Designing a minibinder against dephospho-CoA kinase

How can a small protein hold a surface where oily and charged groups lie side by side? This site on dephospho-CoA kinase from Bacillaceae mixes leucines and aromatic rings with lysines, arginines and acidic residues. Covering the first kind is generally rewarding, but covering a charge costs it its water, so it needs a partner in return. All structures here are computed, and every verdict on binding comes from a prediction rather than a measurement.

The target sequence is: MLLGLNPDEVRLADHSPGWKTEFQKVRKNLLENTNIPDSHIAHIGSTAITGIPAKPVIDVMAAVEDLAAIDKQLIAGLRAAGFLQLKVKRPGEMVFARFADEDYKIKTHFLHLVEYEGVLWKNLLFFRDYLNDNEDARKEYVQLKLDYIKNISTGIKAYTEYKESFVNRITELRGTEEK

The starting binder, 94 residues long, is: QSRKEEMQELMSEARSDMLQADPDIDDDLGELFALLISSSSSSDSDDDDDSDSEEDRQEAQELLQRLERKFQSGEFQSPANKHLFRILRRLFQQ

A model of the two together, with the target as the first chain:
Amino acid sequence: MLLGLNPDEVRLADHSPGWKTEFQKVRKNLLENTNIPDSHIAHIGSTAITGIPAKPVIDVMAAVEDLAAIDKQLIAGLRAAGFLQLKVKRPGEMVFARFADEDYKIKTHFLHLVEYEGVLWKNLLFFRDYLNDNEDARKEYVQLKLDYIKNISTGIKAYTEYKESFVNRITELRGTEEK
Amino acid sequence: QSRKEEMQELMSEARSDMLQADPDIDDDLGELFALLISSSSSSDSDDDDDSDSEEDRQEAQELLQRLERKFQSGEFQSPANKHLFRILRRLFQQ
Repeated sequence: MLLGLNPDEVRLADHSPGWKTEFQKVRKNLLENTNIPDSHIAHIGSTAITGIPAKPVIDVMAAVEDLAAIDKQLIAGLRAAGFLQLKVKRPGEMVFARFADEDYKIKTHFLHLVEYEGVLWKNLLFFRDYLNDNEDARKEYVQLKLDYIKNISTGIKAYTEYKESFVNRITELRGTEEK
Repeated sequence: QSRKEEMQELMSEARSDMLQADPDIDDDLGELFALLISSSSSSDSDDDDDSDSEEDRQEAQELLQRLERKFQSGEFQSPANKHLFRILRRLFQQ
């Protein structure tokens, strides 16, 4: 199976050209089932960074003008595209997941719904673009992932916390470049 | 074993109902389902956290209480909302 992780599974797959194809399928699905414009849909995360290993789960970012004004039609459209809302306590983001049809336990995609041209929109695109353009940053990120795996992973939540410091450092570079 | 299979069938039914759901699904039902399916997960793009299990349990109890009042008062007019609530109530009573 090209996509999917069991709950609490931490596994990296070698980069696959198929990940871009899977993103394009989701993009088409969103365009068919929602009013989200194409300009507001992006492939993000490690599966959008060329040549690096990643968890085999596609991260999609979609944007709206105002998260506080989300209507039921958008939520229903996301459901029709296969995205079910997850509980997330962070401000500025709503998170949805798609599951493998046969198991409903295996998440294959995440959709991150954010405000268009907000801080998170800009940071997630900058992170992707910076790593795609900077071989040294890419190598550092890969080594960090491999070191975590080799040091006895404790679960997907611990892995996420381990990377937080690196991600924050990269996104802080956007602030210095914009000055 | 048989109980585990019954719970898996209820979960599969709840997920199927949510995927096919009318846009008018009750907001509290939607939040309760989101708690149910928010098992551990993460992405490589950011630092997603799964919710705190104690906070989630308390929130689920509050949602169940509100939904029970809606159910008893007849506020659920849609058969889909009633059906989904019955499933979710069983899933959380374990």

The binder meets the target with three helices and their connecting loops, one of them long and rich in aspartate and serine. Each variant makes one replacement in the running best, which at first is the starting design.

If the D46G variant were made, would it lose its grip on the target? No, the predicted grip stays about the same. In the binder's long loop, D46 only grazes the target's R90, T160 and K163, and glycine still brushes R90. The acid has no firm partner, which may be why it is dispensable.

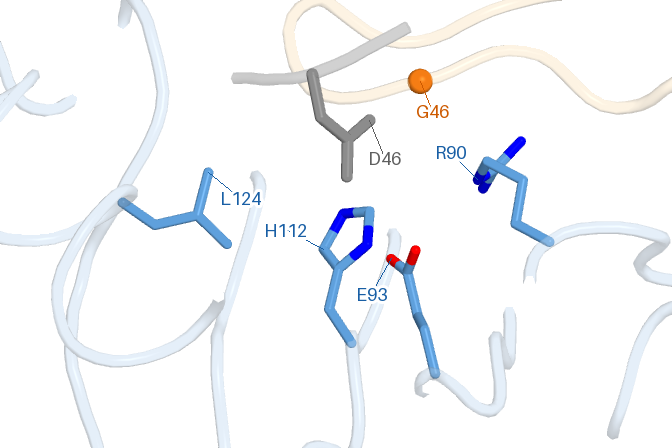
D46G near the target's R90, E93 and H112, with the old side chain gray, the new one orange and target residues blue. The close-ups each come from a single predicted structure, whose polar contacts are dashed; only those that persist from model to model count as bonds in the text.

Would E59F be preferred over the running best? No, neither is predicted to bind better. The binder's E59, in helix 3, forms a salt bridge with the target's K87, whereas phenylalanine finds no lasting contact. The binder's D56 pairs with K87 instead, so a neighbouring acid may be covering the loss.

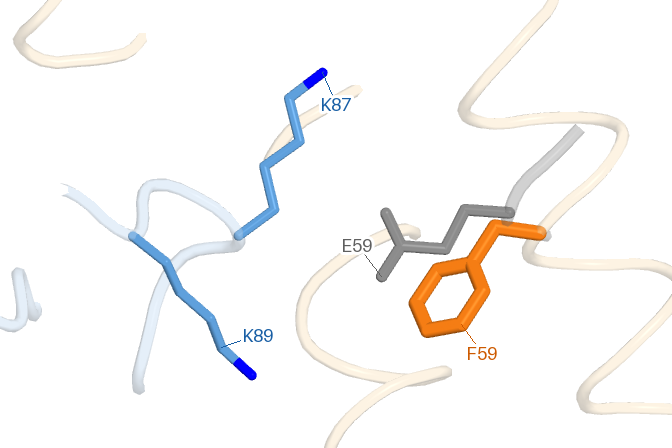
E59F with the target's K87 and K89.

Is L35D a favourable change for binding? No, it is predicted to be unfavourable. The binder's L35, in helix 2, rests against the target's K87, and with aspartate the complex can no longer be modelled reliably. An acid beside a lysine looks attractive, but lysine also has a long hydrocarbon stem, which leucine probably covers better.

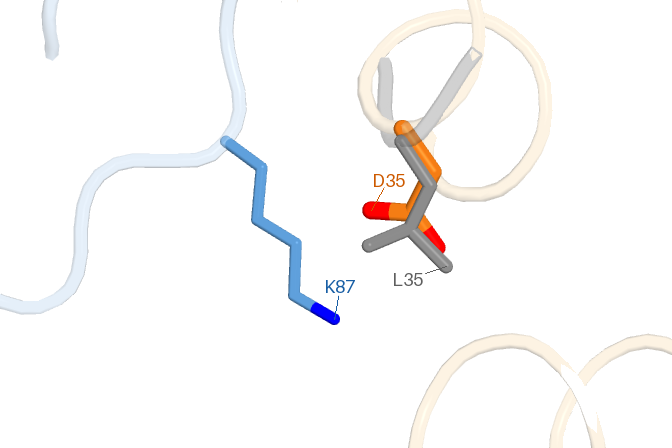
L35D with the target's K87.

Does the S40A variant bind less well than the running best? No, it is expected to bind about as well. The binder's S40, in helix 2, just reaches the target's K107, while alanine skims the target's D103, Y104 and K105. One marginal contact gives way to others, and the starting design stays.

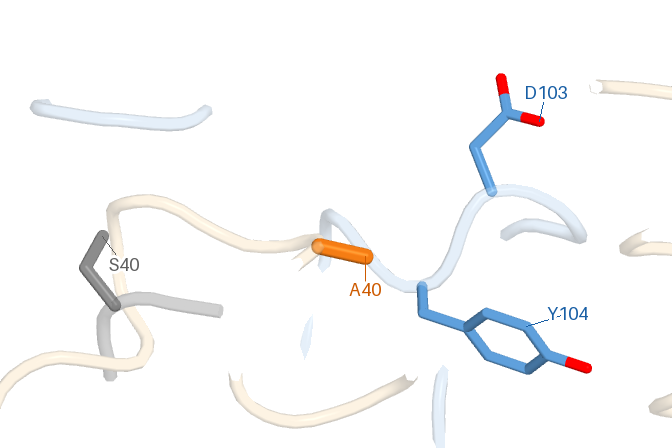
S40A with the target's D103 and Y104, the old binder laid onto the new pose.

Would M11R loosen the binder's grip? No, the predicted grip tightens. In helix 1, the binder's M11 has no stable contact with the target. Arginine lies against the target's D103 and Y104 and makes a backbone hydrogen bond with Y104, and the binder's L36 now meets that tyrosine too. A long, positive side chain plausibly suits a loop that offers an acid beside a ring. M11R is carried forward.

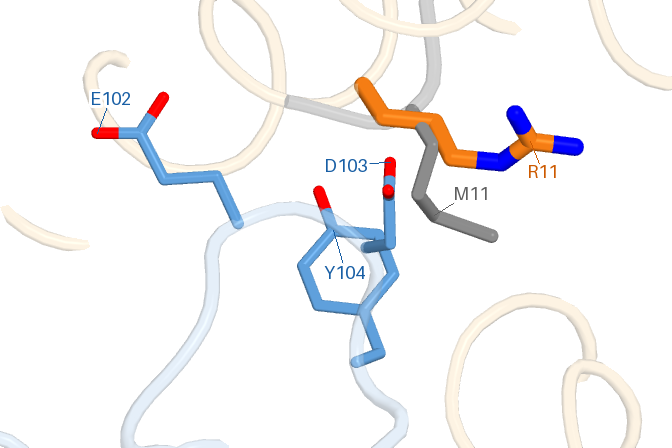
M11R with the target's E102, D103 and Y104.

With R11 in place, would S40A be preferred over the running best? No, the prediction favours neither. The binder's S40 now sits at the fringe of the target's D103 and Y104, and alanine settles against Y104. A methyl group apparently adds too little to matter, so serine stays.

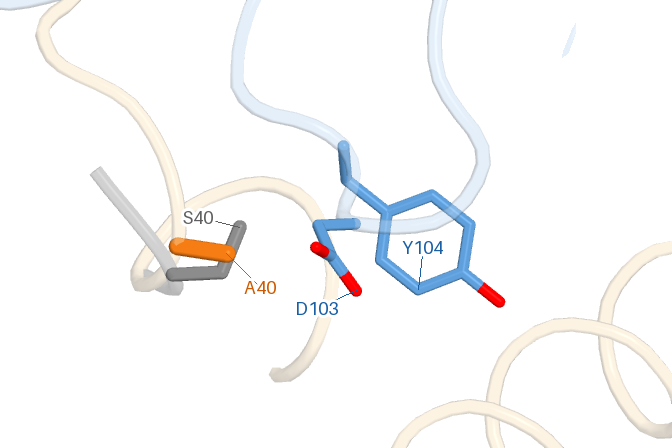
S40A with the target's D103 and Y104.

Does A21Y count as a favourable change? Yes, it is predicted to be favourable. The binder's A21, in the loop after helix 1, touches A76 and A80 on a target helix. Tyrosine keeps those contacts and extends over the target's G77, while the binder's I25 gains contact with the target's R79 and its D56 with K87. Alanine and glycine leave a low, open patch on a helix, which a broad ring probably covers well. A21Y joins M11R in the running best.

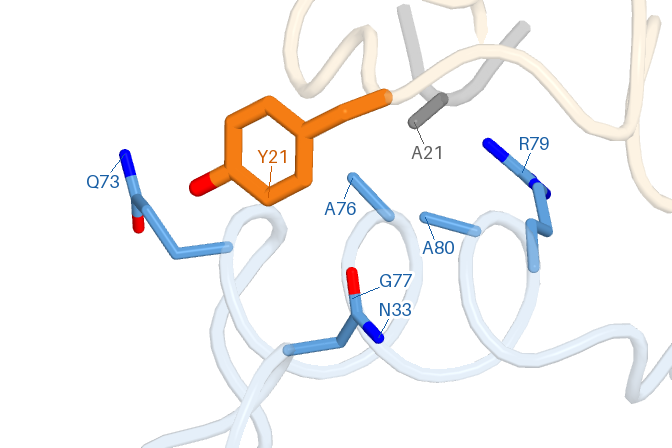
A21Y with the target's Q73, A76, G77, R79 and A80.

Does D48S bind less well than the running best? No, its computed binding is about equal. In the binder's long loop, aspartate and serine alike make only glancing contact with the target's R90. Being near an arginine does not seem enough to make this charge useful.

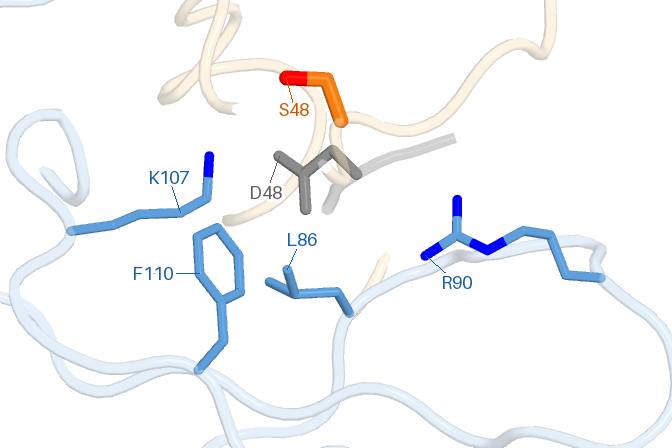
D48S with the target's L86, R90, K107 and F110.

If D47E were made, would the grip weaken? No, the modelled grip hardly changes. The binder's D47, in the same loop, leans on the target's F110 and H112. The longer glutamate instead forms a salt bridge with the target's R90, but also approaches its negatively charged E93. The gain and the costs may cancel.

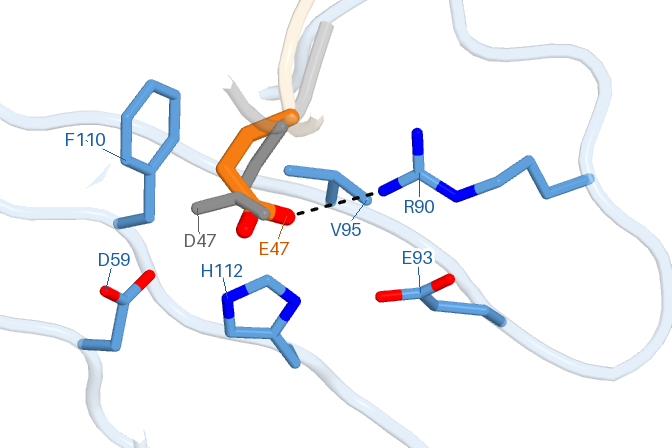
D47E with the target's R90, E93, F110 and H112.

Would R11N be chosen over the running best? No, the running best is predicted to bind far better. The binder's R11 by now has a salt bridge with the target's D103, besides its packing and its backbone hydrogen bond with Y104. Asparagine gives these up for a hydrogen bond to the backbone of the target's E102. The binder shifts, and although it finds some new contacts, its S12 and R15 lose their hydrogen bonds to the target. Methionine is long but neutral and asparagine is short and neutral, so arginine's advantage plausibly lies in combining reach with charge.

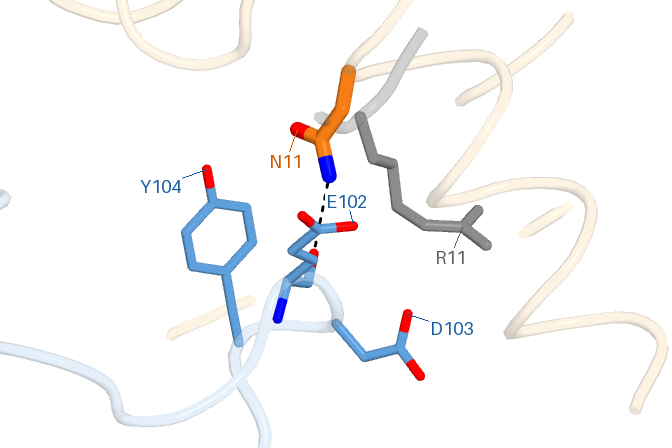
R11N with the target's E102, D103 and Y104.

Is D47Q good for binding? It is predicted to be neutral, neither helpful nor harmful. Glutamine abandons the contacts that the binder's D47 makes with the target's F110 and H112 and forms no lasting ones of its own. Since aspartate, glutamate and glutamine fare alike, this loop position seems to contribute little.

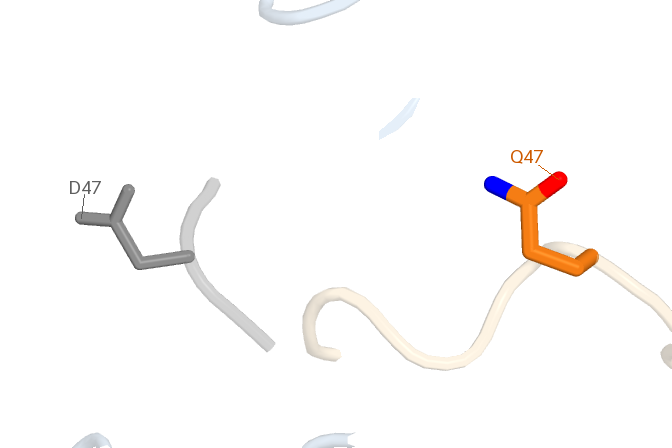
D47Q with the old binder laid onto the new pose and no target residue close enough to be drawn.

Does the R15M variant bind less well than the running best? Yes, far less well in the prediction. The binder's R15, a turn along helix 1 from R11, hydrogen-bonds to the backbone of the target's F99, lies against E102 and Y104, and has a backbone hydrogen bond with Y104. Methionine touches the target's L84, F99 and Y104, but the hydrogen bonds are gone. The binder moves, and its R11 loses hold of the target's D103 and its bond to Y104. The two arginines appear to work as a network that oily contact alone cannot replace.

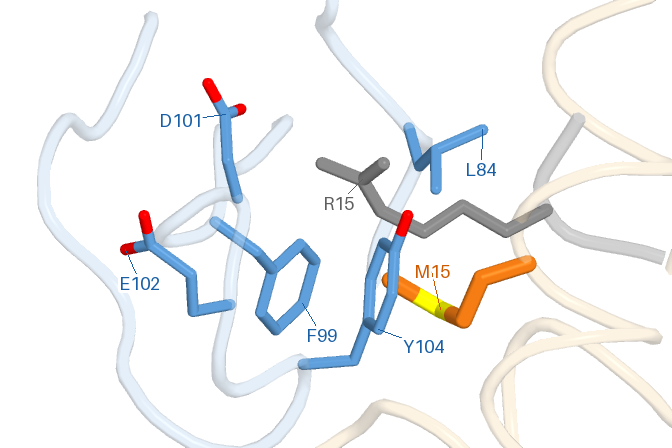
R15M with the target's L84, F99, E102 and Y104.

Would Q8R cost the binder any grip? No, the expected grip is much the same. The binder's Q8, earlier in helix 1, is only just within reach of the target's E102 and D103, and arginine makes a salt bridge with D103. That acid is already paired with the binder's R11, so another partner may add little.

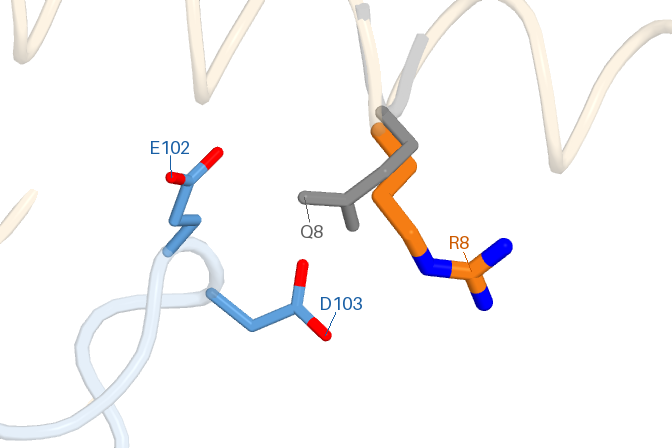
Q8R with the target's E102 and D103.

Would L19E be preferred to the running best? No, the running best is predicted to bind better. The binder's L19, in helix 1, nestles against the target's G82 and L84. Glutamate makes only faint contact with these and with the target's R79 and A80, forming no salt bridge with the arginine. A charged group that prefers water is probably a poor cover for this nonpolar spot.

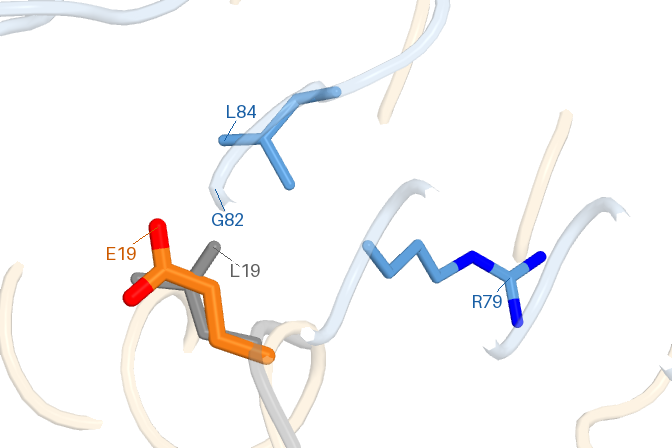
L19E with the target's R79, G82 and L84.

Is S51Q a change for the better? The prediction calls it neutral. The binder's S51, in the long loop, has no consistent partner on the target, and the longer glutamine merely brushes the target's K87. The extra reach produces no firm interaction, and serine is kept.

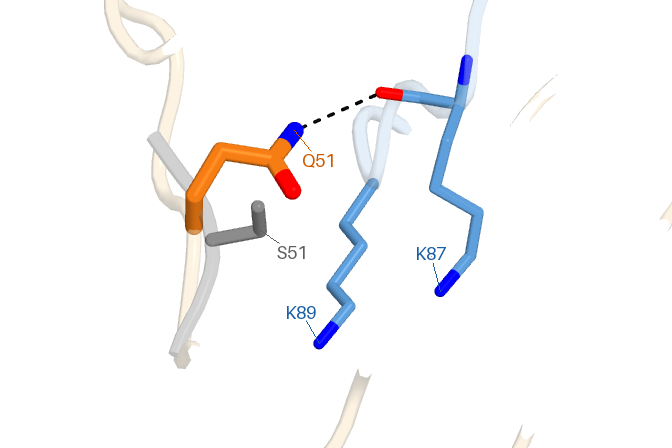
S51Q with the target's K87 and K89.

Does D49I bind more weakly than the running best? No, it is modelled to bind about as well. The binder's D49, also in the long loop, hovers by the target's K87, V88, K89 and R90. Isoleucine makes a nonpolar contact with V88, but the binder's D56 loses its salt bridge to K87, so one change may offset the other.

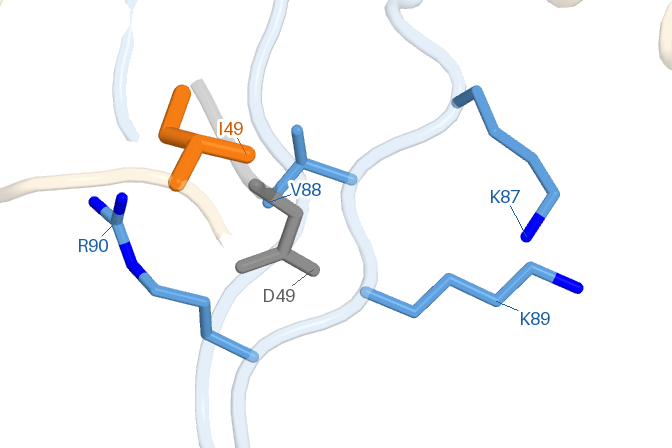
D49I with the target's K87, V88, K89 and R90.

If F33H were made, would the binder lose its grip? Yes, the predicted grip loosens greatly. The binder's F33, in helix 2, sits against the target's L84 and Y104, and histidine yields no trustworthy model of the complex. Its smaller, more polar ring probably suits these neighbours poorly, although without a reliable structure the cause remains uncertain.

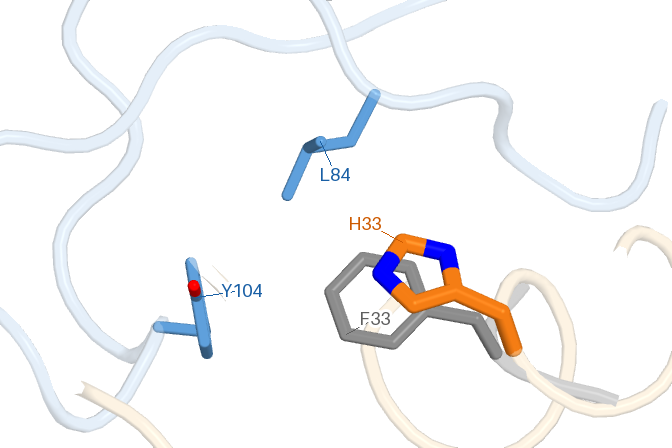
F33H with the target's L84 and Y104.

The best design overall is M11R+A21Y. It is predicted to bind far better than the starting design, and its interface is modelled with confidence.

Its sequence is: QSRKEEMQELRSEARSDMLQYDPDIDDDLGELFALLISSSSSSDSDDDDDSDSEEDRQEAQELLQRLERKFQSGEFQSPANKHLFRILRRLFQQ

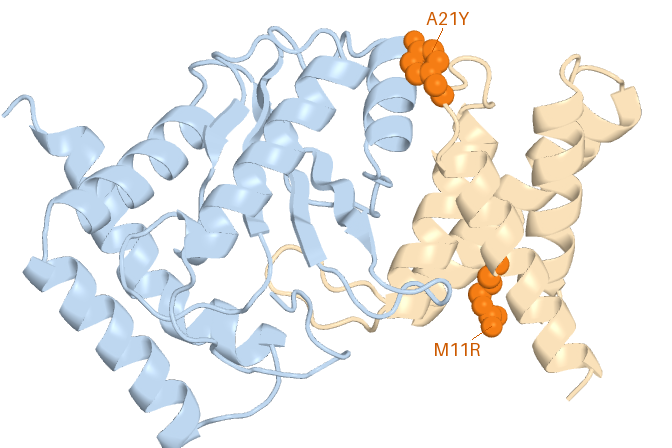
The final complex, with the target pale blue, the binder pale orange and the side chains that differ from the start as orange spheres.

What does this target want from a binder? At the target's stretch from F99 to Y104, the predictions favour arginines at binder positions 11 and 15, long enough to lie along the surface and able to form polar bonds. Around the target's L84, they favour nonpolar side chains, leucine at binder position 19 and phenylalanine at 33, with another leucine at 35 against the target's K87. Over the target's A76, G77 and A80, they favour a broad side chain such as tyrosine at binder position 21. The binder's I37 also touches the target's L84, L86, F99 and Y104, but its importance is untested.

The predictions argue against acids at binder positions 19 and 35, histidine at 33, and giving up either arginine. They are largely indifferent to the replacements tried at binder positions 8, 40 and 59 and in the long acidic loop, where even a new salt bridge brings no clear gain in predicted binding.